The surface this binder covers is a mixed one. At its middle is a greasy, partly aromatic patch, bordered on one side by a proline and several histidines and on the other by a lysine. Most of the modelled contact comes from a single stretch of the binder, its second helix, which lies across the patch.

The target is a bacterial DUF4440 domain-containing protein, and the binder is a minibinder of 89 residues. Everything said here about binding comes from computer-predicted structures, not from experiments.

Target sequence: MEVSKSSSKGQENEVRELYQKVIDGWNKRSADAMAEPFAEDGELIGFDGSQVIGKEEIISHLQPIFADHPTAPFVTKVKNVHLLSPEVAVLRAIAGMVPPGKSDIDPKVNTHHTLIAVKRDGKWQAVLFQNTPAQFHGRPELVQQMTEELRELL

Starting binder sequence: SETKKEYQKLYKEFKELVKELKKALKDKNVSPSDLYFLAYEYVRLSNDAFDLNPDIYYSEENETEEEKKLRKIFDKAFRLYYRLQRQNR

This is the structural model for those sequences.
């Protein structure tokens, strides 16, 4: 069966837009804005390995983080969007963080982002967002490659 | 030397991290903010340590005093961080 490229590409763009809303929410330091793209049963796995299930629980988790410390905005690059079905997508991205008051990415805290999105009632919603430190374990060439790629977006 | 200065700087940062981890382990109500920023610092310093000494997990026979000192504080930070994570599951 042949699937139209424009139909698949349109769904991928909607998933990219969903991801960007999550990132914009973090960058604005708004717990409500960051959680808005999540399904009511959505899940966040944070940088520290914490697992937070539920949109309201995500808001409650993020509020003290944003209240207590200046947070570093993300600079991100989507690597791919894979439609597993018409209603299920996996998005993969790389991310760097620019510490408050700085103009460049701190390579020591680069991350991989995974977003799993489902389409419910015609709307794409995030059911998982995972922010995983990219530790590379003494492979500085991989850190440099990721950082240089992200720096193009500054 | 420049390498010696890098080891000394990183050692001081790990000492501070260890101090904060011990404080958090004594706290009955560690906040999500505290956990987040301790994880941020732990990951940042761990990556600095791996960049400086890729073999930091291992004791080497020809290890310098700076390498040994950093390895020991790195290991202490790792064990404290792991304990904190288990206490706040």
């Amino acid at each position: 069966m042949e699937v139209s490229k424009s139909s698949s590409k349109g769904q991928e763009n909607e998933v990219r837009e969903l991801y960007q809303k999550v990132i914009d929410g973090w960058n604005k330091r708004s717990a409500d804005a960051m959680a808005e793209p999540f399904a009511e049963d959505g899940e966040l796995i944070g940088f520290d390995g914490s697992q937070v299930i539920g949109k309201e629980e995500i808001i409650s988790h993020l509020q003290p983080i944003f209240a207590d410390h200046p947070t570093a905005p993300f600079v991100t690059k989507v690597k791919n969007v894979h439609l597993l079905s018409p209603e299920v997508a996996v998005l993969r991205a790389i991310a760097g963080m620019v510490p408050p008051g700085k103009s460049d990415i701190d390579p020591k805290v680069n991350t991989h982002h995974t977003l799993i999105a489902v389409k419910r009632d015609g709307k794409w919603q995030a059911v998982l967002f995972q922010n995983t430190p990219a530790q590379f374990h003494g492979r500085p060439e991989l850190v440099q490659q990721m950082t240089e790629e992200l720096r193009e977006l500054l | 030397s420049e390498t010696k200065k890098e080891y000394q700087k990183l050692y001081k940062e790990f000492k501070e991290l260890v101090k904060e981890l011990k404080k958090a382990l004594k706290d009955k109500n560690v906040s999500p903010s505290d956990l987040y920023f301790l994880a941020y610092e732990y990951v940042r310093l761990s990556n600095d340590a791996f960049d400086l000494n890729p073999d930091i997990y291992y004791s080497e026979e020809n290890e310098t005093e700076e390498e040994k000192k950093l390895r020991k504080i790195f290991d202490k930070a790792f064990r404290l961080y792991y304990r904190l994570q288990r206490q706040n599951r």

In the starting model, the binder's Tyr36 sits against the target's Trp26, Phe47 and Ile65, and Tyr40 covers Met97 and Val109. Binder Phe37 lies on His69, while Arg44, Asn47 and Asp48 gather around Lys108. This design is the first incumbent, the running best against which each round is compared.

## Round 1: L35P, Y40F, R44L

All three changes fall on the second helix. Leu35 only grazes the target's Asp48. Tyr40 packs against Met97 and Val109, and Arg44 lies along Lys108 and Val109.

Predicted affinity falls sharply, and the incumbent stays. The model no longer settles on a way to dock the binder, so there are no new contacts to read. One plausible cause is the proline, which tends to disrupt a helix, but the three changes can't be separated.

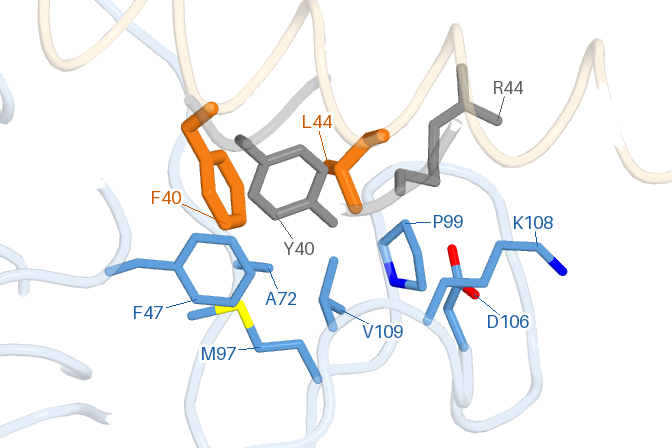
Y40F and R44L near the target's Phe47, Ala72, Met97, Pro99, Asp106, Lys108 and Val109, with the old side chains in gray, the new in orange and the target in blue. The close-ups each come from a single predicted structure, whose polar contacts are dashed; only those that persist from model to model count as bonds in the text.

## Round 2: L35I, Y81F

Leu35 is changed again, this time to isoleucine. Tyr81, on the third helix, also makes only slight contact with the target's Asp48.

The predicted effect is close to nil, and the incumbent stays. Ile35 now rests against Asp48, and Phe81 still just brushes it. Both changes are conservative, swapping one greasy side chain for another and one aromatic ring for another, which probably explains the flat result.

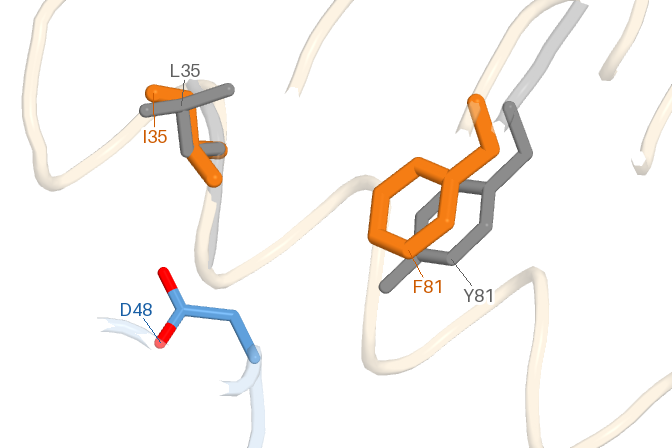
L35I and Y81F beside the target's Asp48.

## Round 3: F37L, R44H, D48G

Phe37 packs on the target's His69 and Arg44 on Lys108 and Val109. The binder's Asp48 forms a salt bridge with Lys108, which D48G removes.

The modelled interface deteriorates badly, and the incumbent stays. Again no docked arrangement is predicted with confidence. Leucine has no aromatic ring to lay on His69, and histidine is shorter than arginine; either loss could matter, and this round can't say which of the three does.

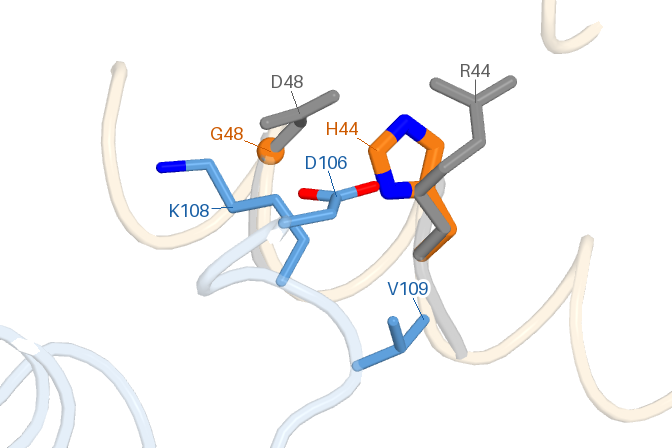
R44H and D48G, laid onto the earlier design's pose, near the target's Asp106, Lys108 and Val109.

## Round 4: P32S, F78R

Pro32, at the start of the second helix, packs on the target's Pro64. Phe78, on the third helix, has no steady contact with the target.

This is a better predicted binder, and it becomes the incumbent. Ser32 turns to His61, packing on it and hydrogen-bonding to its backbone. A likely reason is that serine's hydroxyl can form such a bond and proline's side chain can't. Arg78 still touches nothing on the target, though its share in the gain remains unknown.

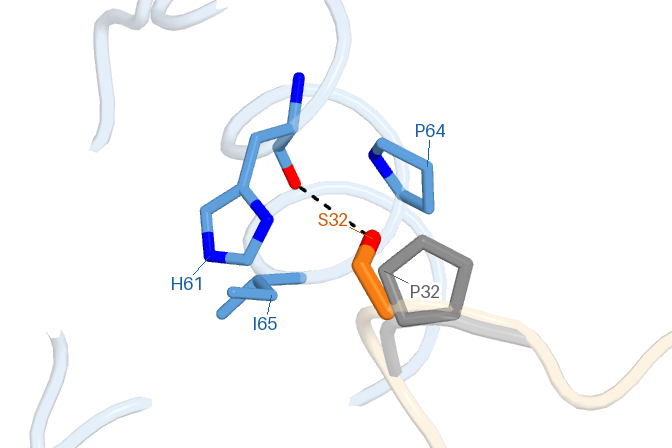
P32S near the target's His61, Pro64 and Ile65.

## Round 5: Y36I, A39K, Q85N

Tyr36 packs on Trp26, Phe47 and Ile65, at the heart of the patch. Ala39 sits against the target's Phe47 and Asp48. Gln85, on the third helix, hydrogen-bonds to the backbone of that same Asp48.

Predicted affinity drops a long way, and the incumbent stays. The binder loses its confident placement. Isoleucine is greasy but has no ring to set among the target's aromatic residues, which may be part of the problem; the other two changes may contribute too.

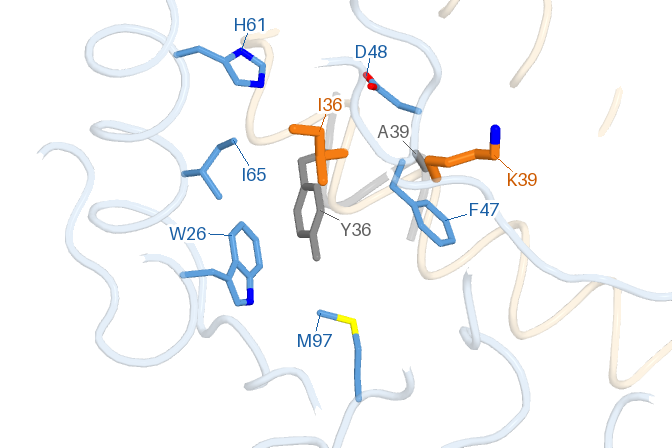
Y36I and A39K near the target's Trp26, Phe47, Asp48, His61, Ile65 and Met97.

## Round 6: D48G, E60G

D48G returns, now without its earlier partners. In the incumbent, the binder's Asp48 still packs on Lys108, but the salt bridge is no longer seen. Glu60 lies in a loop away from the target.

The predicted effect is positive, and this design becomes the incumbent. Gly48 scarcely meets Lys108, Ser33 gains packing on Ile65, and Gln85 loses its hydrogen bond to the target's Asp48. On balance these contacts don't explain the improvement, and E60G may share in it.

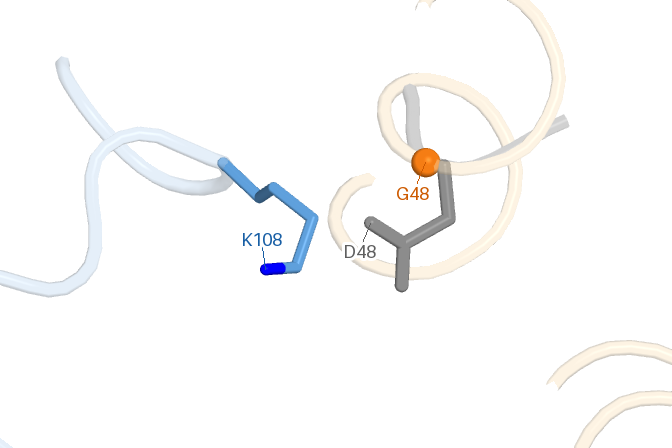
D48G beside the target's Lys108.

## Round 7: A39P, F50N

Ala39 packs on the target's Asp48, and Phe50, further along the helix, lies on His137.

The result is a poorer predicted binder, and the incumbent stays. Pro39 keeps its contact with Asp48, but Asn50 hardly reaches His137. Ser32 also leaves His61 for Pro64 and Asp68, hydrogen-bonding to the latter, while Ser33 lets go of Pro64. Losing the aromatic ring at position 50 is a reasonable suspect, as is a proline within the helix.

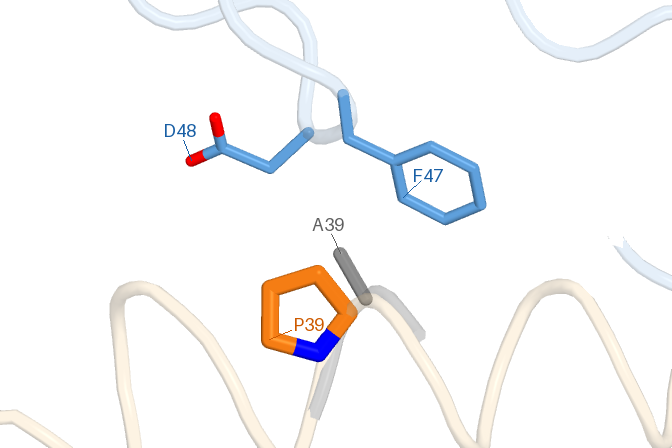
A39P near the target's Phe47 and Asp48.

## Round 8: D34N, D51A

Two negative charges go. Asp34 lies at the fringe of His69, and the binder's Asp51 at the fringe of Lys108.

The modelled interface gets worse, and the incumbent stays. Neither new residue has steady contact with the target. Ser33 trades its hydrogen bond to His69 for one to Asp68, and Arg44 now sits close to Lys108, like charge near like. With Asp51 gone, there is less negative charge to offset those two positive ones, which may explain part of the decline.

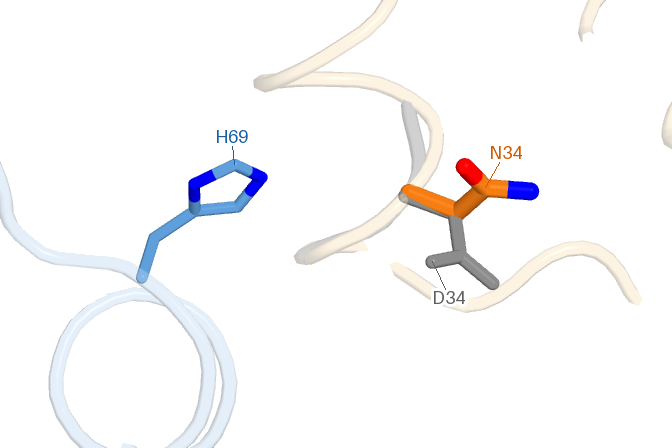
D34N beside the target's His69.

## Round 9: G48D, D51Y

The first change puts aspartate back where Gly48 now scarcely meets Lys108. The second replaces Asp51, also near Lys108, with a large aromatic residue.

Predicted affinity decreases greatly, and the incumbent stays. Yet the new contacts look respectable: Asp48 regains its salt bridge with Lys108, Tyr51 packs on Val143, and Phe50 adds Gly138. Ser33 does lose its hydrogen bond to His69, but the contacts alone don't account for so large a fall.

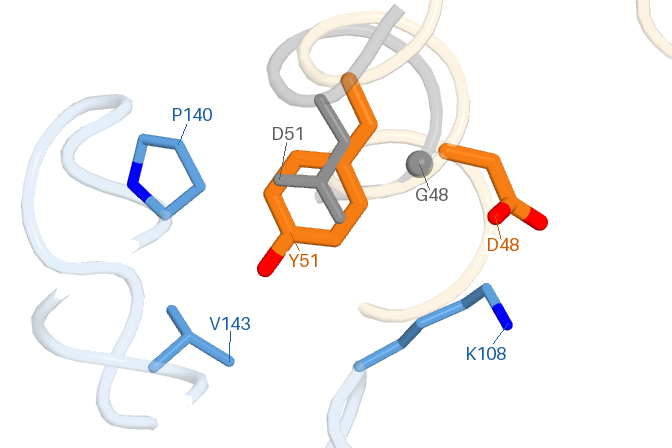
G48D and D51Y near the target's Lys108, Pro140 and Val143.

## Round 10: D34Q, A39Y

Asp34, near His69, becomes a longer, uncharged glutamine. Ala39, against the target's Asp48, becomes a bulky tyrosine.

The predicted effect is strongly negative, and the incumbent stays. Gln34 has no steady contact, while Tyr39 still packs on Asp48. Asn47 picks up Gln135 and Pro54 picks up Gly138, but Ser32 no longer packs on His61. Tyrosine is far larger than alanine, and the helix may have too little room for it here.

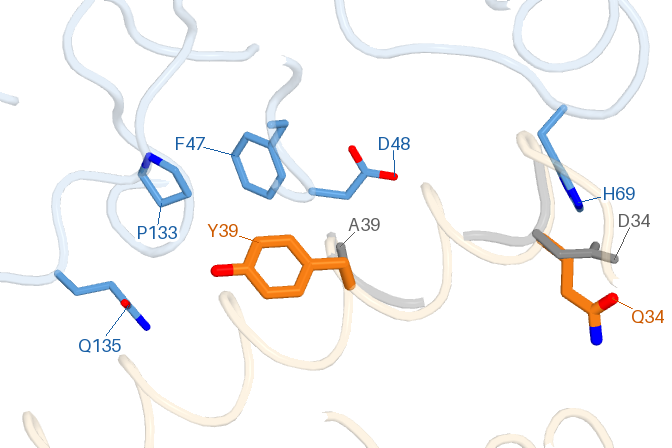
D34Q and A39Y near the target's Phe47, Asp48, His69, Pro133 and Gln135.

## Round 11: T3L, F50Y, K72E

Phe50 packs on His137. Thr3, on the first helix, and Lys72, on the third, have no steady contact with the target.

Predicted affinity is essentially unchanged, and the incumbent stays. Tyr50 holds on to His137, the other two positions remain away from the target, and Ser32 loses its packing on His61. Tyrosine keeps the aromatic ring, which fits the level result.

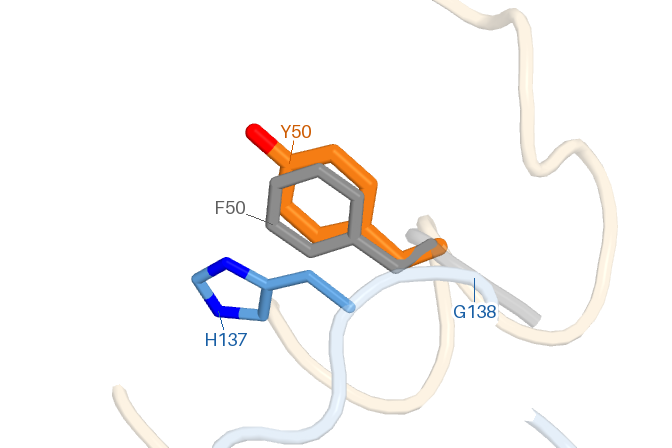
F50Y near the target's His137 and Gly138.

## Round 12: L35D, R44D, D51P

Leu35 grazes the target's Asp48, Arg44 packs on Lys108 and Val109, and the binder's Asp51 lies near Lys108.

This is a much poorer predicted binder, and the incumbent stays. No reliable docking is predicted. L35D would place a negative charge near the target's own Asp48, a likely source of repulsion, though R44D and D51P could be equally to blame.

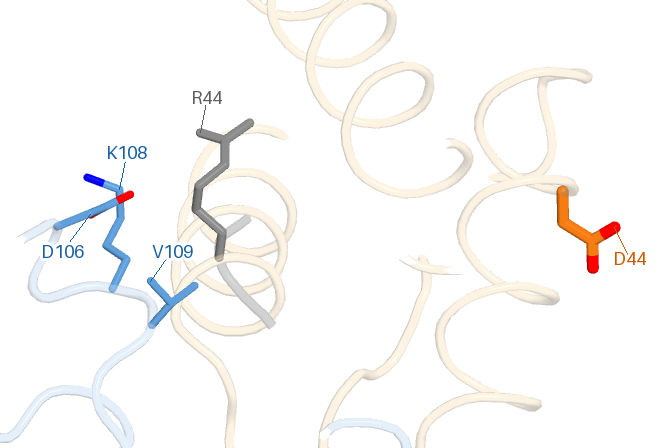
R44D, laid onto the earlier design's pose, near the target's Asp106, Lys108 and Val109.

## Round 13: F37L, Y81F, Q85L

Phe37 packs on His69. Tyr81 and Gln85 both skim the target's Asp48.

The modelled interface suffers heavily, and the incumbent stays. The binder's position is again uncertain. Y81F was harmless alongside L35I, so F37L and Q85L draw more suspicion: the first gives up an aromatic ring, the second a polar group.

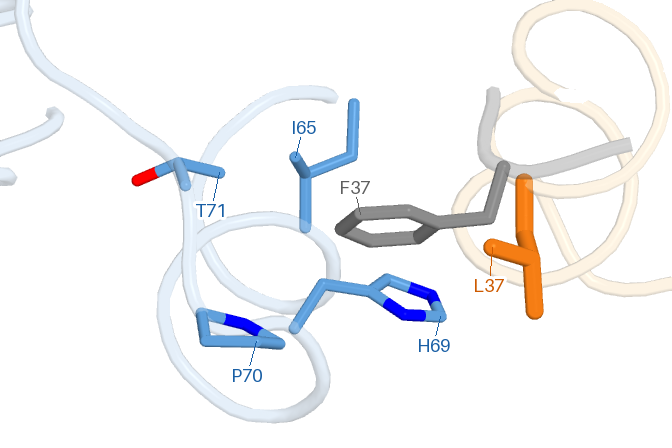
F37L near the target's Ile65, His69, Pro70 and Thr71.

## Round 14: S33G, P54Y, R89I

Ser33 packs on Pro64, Ile65 and Asp68 and hydrogen-bonds to His69. Pro54, in the loop after the second helix, just meets Gly138. Arg89, the last residue, has no steady contact.

Predicted affinity rises, and this design becomes the incumbent. Gly33 gives up the side-chain packing but hydrogen-bonds to His69 through its backbone, and Asp34 now bonds to His69 as well. Tyr54 packs on His137 and Gly138, while Phe50 leaves His137. Ile89 settles on the target's Asp48 and Ser50. The added contact from the two larger loop residues may help, but no single change can claim the gain.

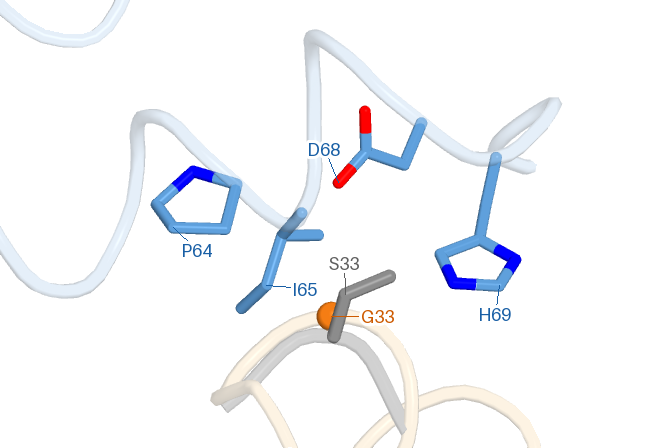
S33G near the target's Pro64, Ile65, Asp68 and His69.

## Round 15: S31T, R83Q

Ser31, just before the second helix, skirts Pro64 and Asp68. Arg83, on the third helix, has no steady contact with the target.

The predicted effect is neutral, and the incumbent stays. Thr31 forms a hydrogen bond to Asp68, and Gln83 remains clear of the target. Serine and threonine both carry a hydroxyl, so the swap is mild, and the extra bond brings no visible benefit.

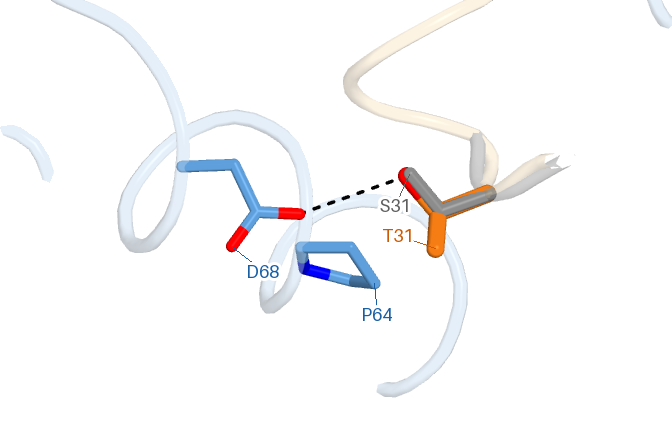
S31T near the target's Pro64 and Asp68.

## Round 16: S32P, G48D, I89R

Each change restores the residue of the starting design. Ser32 packs on His61 and bonds to its backbone, Gly48 hardly meets Lys108, and Ile89 packs on the target's Asp48 and Ser50.

Predicted affinity falls steeply, and the incumbent stays. Pro32 returns to Pro64, the binder's Asp48 rebuilds its salt bridge with Lys108, and Arg89 loses steady contact. Phe50 regains His137, but Arg44 no longer packs on Val109. Losing the contacts of Ser32 and Ile89 probably outweighs the regained salt bridge.

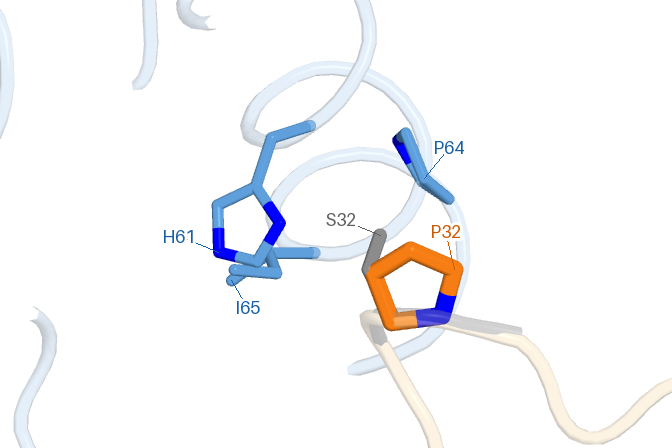
S32P near the target's His61, Pro64 and Ile65.

## The best design

The best design is the one from round 14, predicted to bind far better than the start. It carries P32S, S33G, D48G, P54Y, E60G, F78R and R89I.

Final binder sequence: SETKKEYQKLYKEFKELVKELKKALKDKNVSSGDLYFLAYEYVRLSNGAFDLNYDIYYSGENETEEEKKLRKIFDKARRLYYRLQRQNI

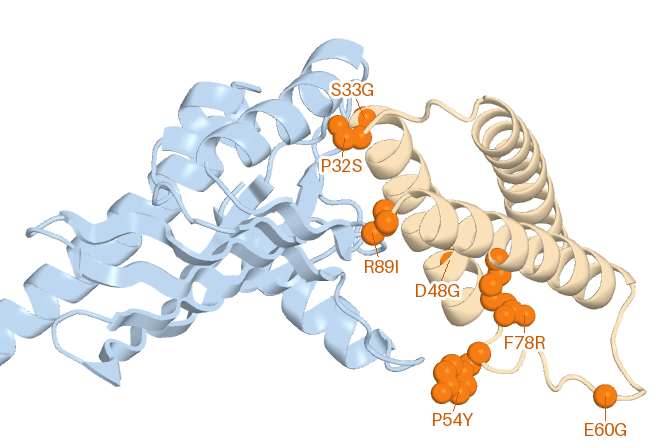
The whole final complex, with the target in pale blue, the binder in pale orange and the side chains that differ from the start as orange spheres.

## What this target wants from a binder

The predictions favor a helix that lays aromatic residues over the greasy patch. Tyr36 and Tyr40 cover its middle and Phe37 meets His69; every design that altered one of them fell far, though always with other changes alongside. Position 50 seems to want a ring of either kind, since tyrosine matched phenylalanine and asparagine came with a loss.

Position 39 is best kept as a small alanine: lysine, proline and tyrosine all appeared in losing designs. Arg44 is best kept too, as leucine, histidine and aspartate, all shorter, came with large drops. Position 35 accepts leucine or isoleucine, while proline and aspartate came with steep losses.

At the helix start, the predictions favor serine at 32, glycine at 33 and aspartate at 34, a group that reaches His61 and His69. Asp51 also looks worth keeping near Lys108. In the loops, Tyr54 and Ile89 add contact, though they arrived together with S33G.

The main caution concerns position 48. Aspartate there can form a salt bridge with Lys108, yet glycine came with a gain and both returns to aspartate with large losses. Other changes were always present, but the lesson holds: an attractive contact in a model doesn't guarantee a better predicted binder.